Mutations in a minibinder against an Rrf2 family regulator

The target was an Rrf2 family transcriptional regulator from Candidatus Glassbacteria.

Target sequence: MHFSAQEEYGLRCVLQLAKNFGGEAVTARQISESELISLDYVHKLLGILKRKGLIESTRGIKGGFRLKGEPQKITVCDVLQMLSSELNSDGHCTKFSRKKLQACRGTVDCDVKLFWDTVFRFYEEFGSKVTILDLIEKKIPSIHVSY

Starting binder sequence: DEKEELILDFIDFLLHYFVDDDYKVEGITAKYREGEGEDEPSMVLYDENGEELDIEKIAEKFYDIAKELEEEEGLDLESVYEYFEDNFDEILNQ

Co-folded model of the target and the binder:
């Protein structure tokens, strides 16, 4: 299972904002230096997160970016869904919603797509239980896989 | 050094304006260019003729203005940023 660069780096940006939740705004330069991501790419990632409504920005000498919600109410799945696209390496969705399970109907490789859709459903269920606060505090819930 | 650090802060300040969908500068278009080969993705500013603007040169304009305001008018850095915000479009279009 692979995250895109946008998903991985975007999640790291969110974690930096969450670590400073309740404090002063965090600048893109601060994130760039902490995460070793180019300044331009950090601005792109923050722009996506702002357009999706996860963060807000202010300008000026004390300006920067903040989370709009509490880290314990934001899940990893929430963040990854905001950062993801529906593209994949072989024409299948890299992230699959329940609404798209019907898209396999009548295809030759439907069973292979169903397997991958099941794997992604597991990943989403796990990510929907892990909050941004859990990541910061290094408290990943124990999850038993049932099949 | 101090000049290099301030230039980086001004680049960050400049780029911050173009991530905000509510802010527009007439005659300037911001686009995100995907990286090719080993190049990382970057934000690129274009003038109305489609020519790429030099972000570092613009940040150097901000630096020169900051030095003039500090030396000639005695303004602190907060006041310098207020000047930049009030005159942002003018500075970019010089």
């Amino acid at each position: 299972m692979h995250f895109s660069a946008q998903e991985e780096y975007g999640l790291r940006c969110v974690l930096q904002l969450a670590k400073n939740f309740g404090g002063e705004a965090v600048t893109a330069r601060q994130i760039s230096e902490s995460e070793l991501i180019s300044l331009d790419y950090v601005h792109k990632l923050l722009g996506i997160l702002k357009r999706k409504g996860l963060i807000e920005s202010t300008r000026g000498i004390k300006g920067g970016f903040r989370l709009k919600g509490e880290p314990q109410k934001i899940t990893v799945c929430d963040v990854l869904q905001m950062l993801s696209s529906e593209l994949n390496s072989d024409g299948h969705c890299t992230k699959f919603s329940r609404k798209k399970l019907q898209a396999c109907r009548g295809t030759v490789d439907c069973d292979v797509k169903l397997f991958w859709d099941t794997v992604f459903r597991f990943y989403e269920e796990f990510g929907s239980k892990v909050t941004i606060l859990d990541l910061i505090e290094k408290k990943i819930p124990s999850i038993h896989v049932s099949y | 050094d101090e000049k290099e650090e301030l230039i980086l802060d001004f680049i960050d300040f400049l780029l911050h304006y173009f991530v905000d969908d509510d802010y527009k500068v007439e005659g300037i278009t911001a686009k995100y260019r995907e990286g090719e080969g080993e190049d990382e993705p970057s934000m690129v500013l274009y003038d109305e003729n489609g020519e790429e603007l030099d972000i570092e040169k613009i940040a150097e304009k901000f630096y020169d203005i900051a030095k003039e305001l500090e030396e000639e008018e005695g303004l602190d850095l907060e006041s310098v940023y207020e000047y930049f915000e009030d005159n942002f479009d003018e500075i970019l279009n010089q």

All structures and outcomes here were computed predictions, untested by experiment.

The first variant was L15→A, in the binder's first helix, where the leucine lay against target residues L39, D40 and H43. Were the binder to take on this mutation, the predicted result would be a large loss of binding. The complex could no longer be modelled reliably. Alanine was probably too short to cover that patch, and the starting design remained the current lead.

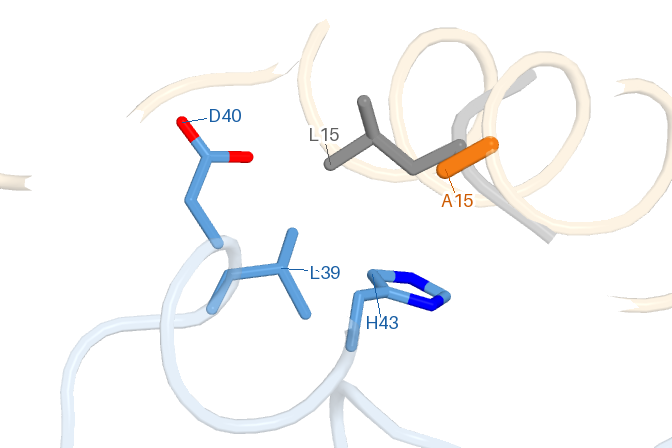
L15→A beside target L39, D40 and H43, with the old side chain in gray, the new one in orange and target residues in blue. Throughout, dashed lines are the polar contacts of just the one model drawn; the text goes by what most predictions agree on, which may be fewer bonds.

L15→M replaced the same leucine, facing target L39, D40 and H43, with a longer, unbranched side chain. Modelled in complex with the target, this variant seemed a stronger binder, and it became the current lead. Methionine touched the same residues, so the gain may have come from a flexible chain fitting more closely among them.

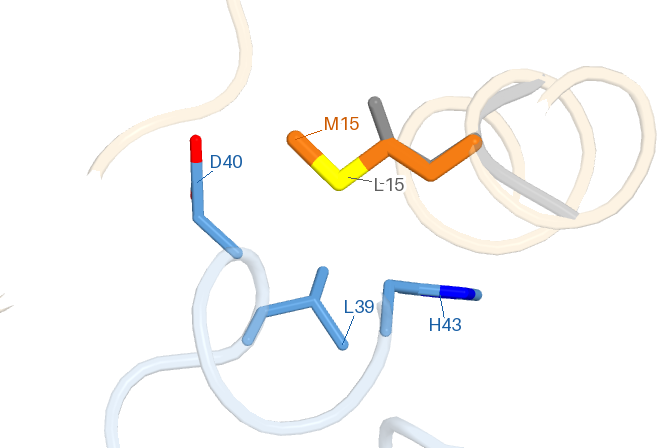
L15→M with target residues L39, D40 and H43.

E40→V changed a binder loop residue that hydrogen-bonded to target S38, including its backbone, and rested against target Y41. The prediction was that binding fell sharply. Valine only grazed S38, while binder H16 lost contact with target R59 and binder Y32 lost its hydrogen bond to the backbone of target K44. The glutamate's hydrogen bonds, which a valine side chain cannot make, probably helped seat the wider interface.

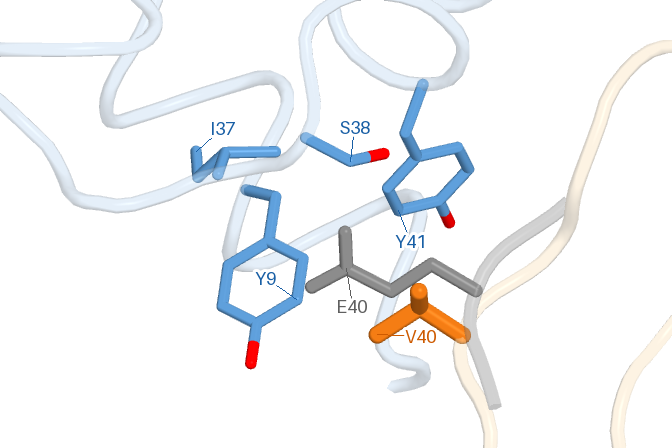
E40→V near target Y9, I37, S38 and Y41.

In the binder's third helix, E85→D shortened a glutamate that hydrogen-bonded to the backbone of target G60. The mutation rendered the binder more potent in the prediction, and it joined M15 in the current lead. The aspartate formed a salt bridge with target R59 instead. Binder H16 also gained a hydrogen bond to target S57, and binder E5 no longer sat near the like charge of target E33. Any of these changes could have contributed.

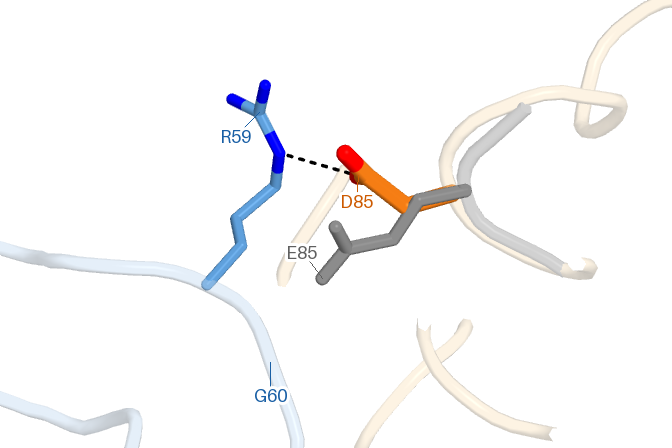
E85→D alongside target R59 and G60.

Y81→R put a positive charge in the same binder helix, where tyrosine had lain across target G60 and I61. With this mutation, the expected result was a severe loss of binding. No dependable binding arrangement emerged. Arginine was presumably a poor substitute for an aromatic ring against the nonpolar isoleucine.

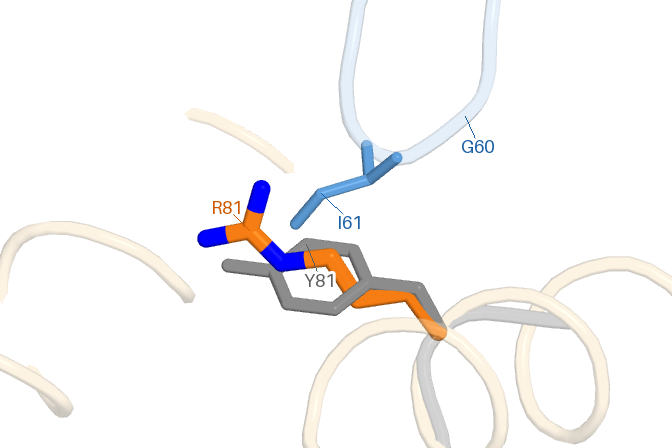
Y81→R with G60 and I61 of the target.

One turn away, E78→W exchanged a binder glutamate that also touched target I61 for tryptophan. The modelled variant appeared far weaker than the current lead. Its placement on the target was too uncertain to read contacts from. A hydrophobic residue might seem a natural partner for isoleucine, but the large ring may have had no room there.

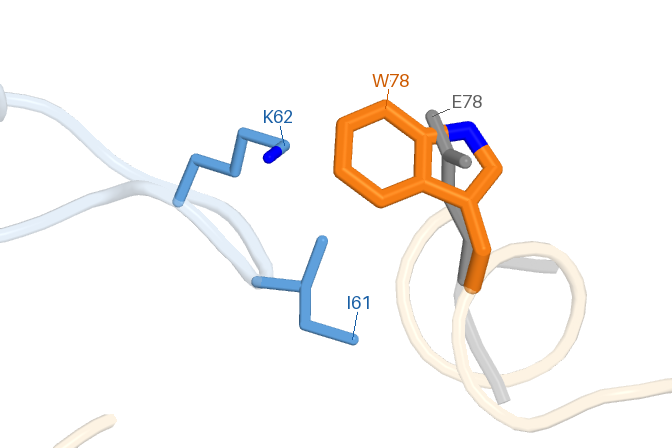
E78→W near target I61 and K62.

Back in the binder's first helix, L8→Q altered a leucine that leaned on target R29. The computed call was a steep drop in binding. The binder found no convincing position on the target. Arginine has a hydrocarbon stalk beneath its charged tip, and leucine may have covered that stalk better than polar glutamine could.

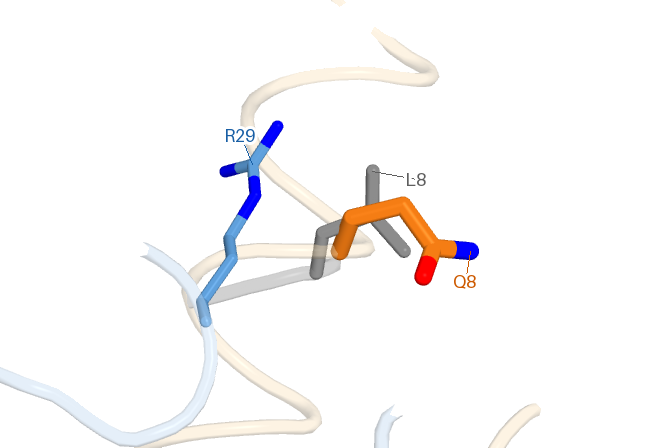
L8→Q next to target R29.

H16→E replaced a histidine in that binder helix which hydrogen-bonded to target S57 and nestled among target S57, R59, G64 and F65. This left the binder much less potent by prediction. There was no trustworthy complex to inspect. Although glutamate could in principle pair with R59, the site probably suited a flat, largely neutral ring better than a partly buried negative charge.

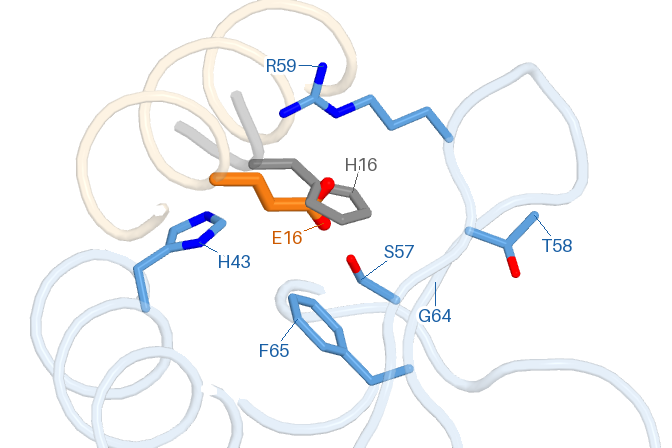
H16→E among target H43, S57, T58, R59, G64 and F65.

L77→V shortened a leucine in the binder's third helix that contacted target I61. Were the binder to carry it, a large loss of binding would be expected. Valine still reached I61, but contacts shifted elsewhere. Binder D12 lost its hydrogen bond to the backbone of target R29, binder M15 left target L39, and the hydrogen bond to target S57 passed from binder H16 to binder D20. New packing of binder D20 and Y32 on target K50 and Y41, respectively, apparently did not make up for a less favorable seating.

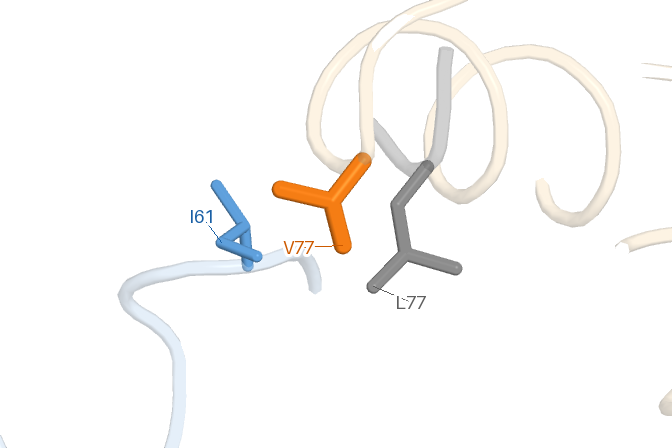
L77→V beside target I61.

M15→Y placed an aromatic ring where the binder's methionine met target L39, D40 and H43. In the modelled complex, this variant looked a much weaker binder. Tyrosine kept those neighbors, but binder D12 lost its bond to the backbone of target R29, and binder H16 came away from target S57, which bonded to binder D20 and Y23 instead. The rigid ring may have displaced the first helix. Taken with the alanine and leucine results, this suggested a site that needed filling but had limited room.

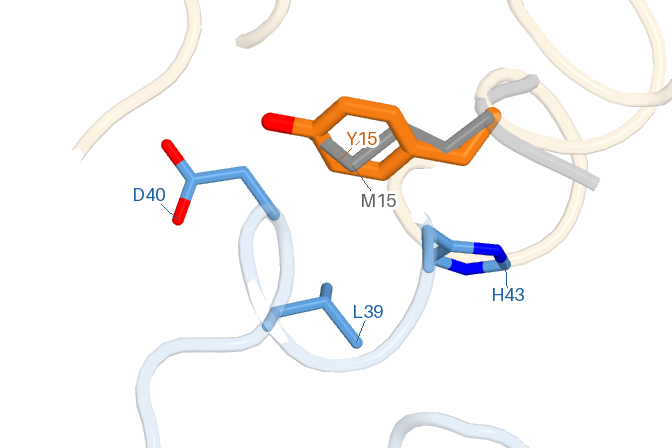
M15→Y with target L39, D40 and H43.

Y81→F removed the hydroxyl from the binder tyrosine that covered target G60 and I61. Here predicted binding was essentially flat, and the current lead kept its tyrosine. Phenylalanine retained the contact with I61 but not G60, and binder D20 lost its salt bridge to target R59 while gaining contact with target K50. Set beside the arginine variant, this implied that the ring mattered and the hydroxyl was dispensable.

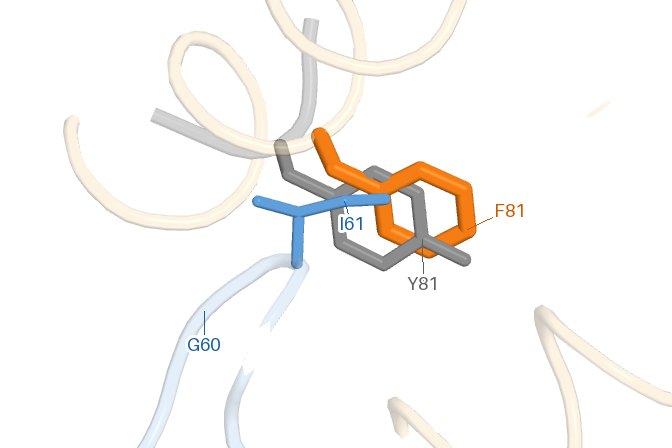
Y81→F alongside target G60 and I61.

E78→V put a small hydrophobic residue in place of the binder glutamate that abutted target I61. It made the binder far less potent in the calculation. As with tryptophan, the complex was poorly defined, so excess bulk could not explain both results. Glutamate may have offered a useful combination of a slim stalk against I61 and a charged tip toward water, though the contacts did not settle this.

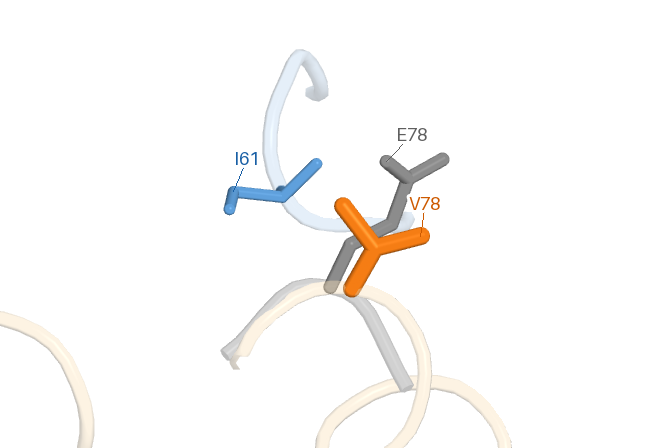
E78→V next to target I61.

In the binder's first helix, Y17→W enlarged an aromatic residue that lay against target R59. The predicted result was an improvement in binding, and W17 was carried into the current lead with M15 and D85. Tryptophan stayed against R59, binder D20 now packed there too and took over the hydrogen bond to target S57 from binder H16, and binder D21 gained a salt bridge to R59. These aspartates gave up contacts with target K50 and R51, respectively. The broader ring probably made a better cation–π partner for the arginine and helped gather the acidic groups around it.

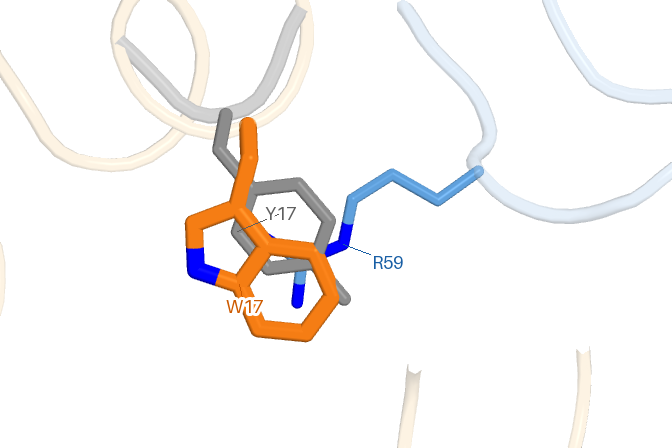
Y17→W with target R59.

M43→A trimmed a residue in the binder's second strand that made a backbone hydrogen bond to target D40. Once modelled, the variant seemed to bind far more weakly. It could not be placed on the target with any certainty. Alanine can make the same backbone bond, so that contact did not explain the loss; perhaps methionine helped hold the strand in position within the binder.

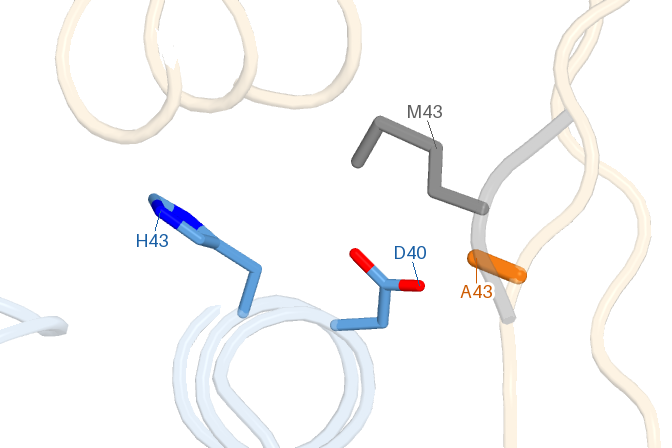
Binder M43→A near target D40 and H43.

D21→E lengthened the acidic residue in the binder's first helix that formed a salt bridge with target R59. The computed call was about level, and the current lead was unchanged. Glutamate made the same salt bridge, suggesting that either length could bring the charge within reach.

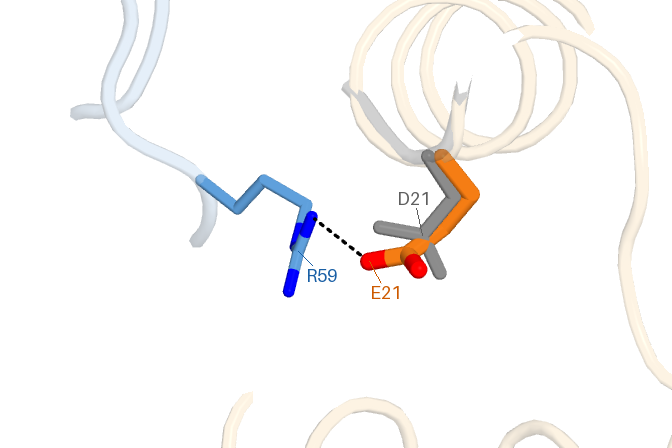
D21→E beside target R59.

The best design overall was L15→M/Y17→W/E85→D, predicted to bind far better than the starting design and with a confidently modelled interface.

Final binder sequence: DEKEELILDFIDFLMHWFVDDDYKVEGITAKYREGEGEDEPSMVLYDENGEELDIEKIAEKFYDIAKELEEEEGLDLESVYEYFDDNFDEILNQ

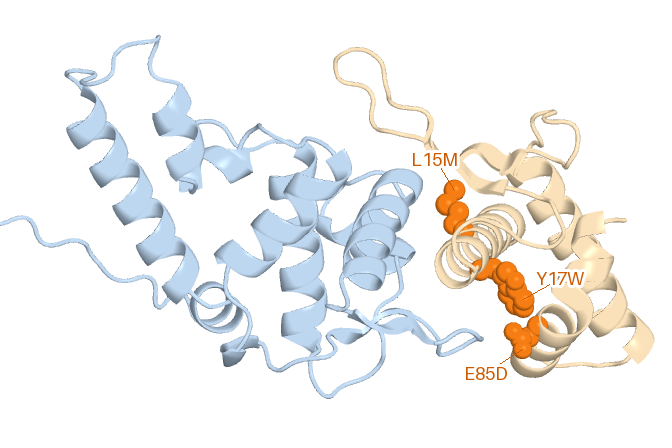
The whole final complex, with the target in pale blue, the binder in pale orange and the side chains of M15, W17 and D85 as orange spheres.

The predictions favored a binder whose first helix fitted closely along the target. Binder position 15 did best with a medium-sized, flexible hydrophobic chain against target L39, D40 and H43, with methionine ahead of leucine. Target R29 was met by binder L8, by salt bridges from binder E5 and D9, and by a hydrogen bond from binder D12, although those acidic residues were never varied. Around target R59, the favored binder residues were histidine at 16, tryptophan at 17 and either aspartate or glutamate at 21. Aspartate was preferred at binder position 85, though its salt bridge was absent from the final model, leaving its role uncertain.

Against target I61, the predictions favored binder L77, E78 and a tyrosine or phenylalanine ring at 81. Near target S38 and D40, they favored keeping the binder's hydrogen-bonding E40 and its M43. The binder changes they argued against were shrinking the hydrophobic residues at 15, 43 or 77, putting tyrosine at 15, introducing glutamine at 8 or the charges tried at 16 and 81, and replacing the glutamates at 40 or 78 with hydrophobic side chains.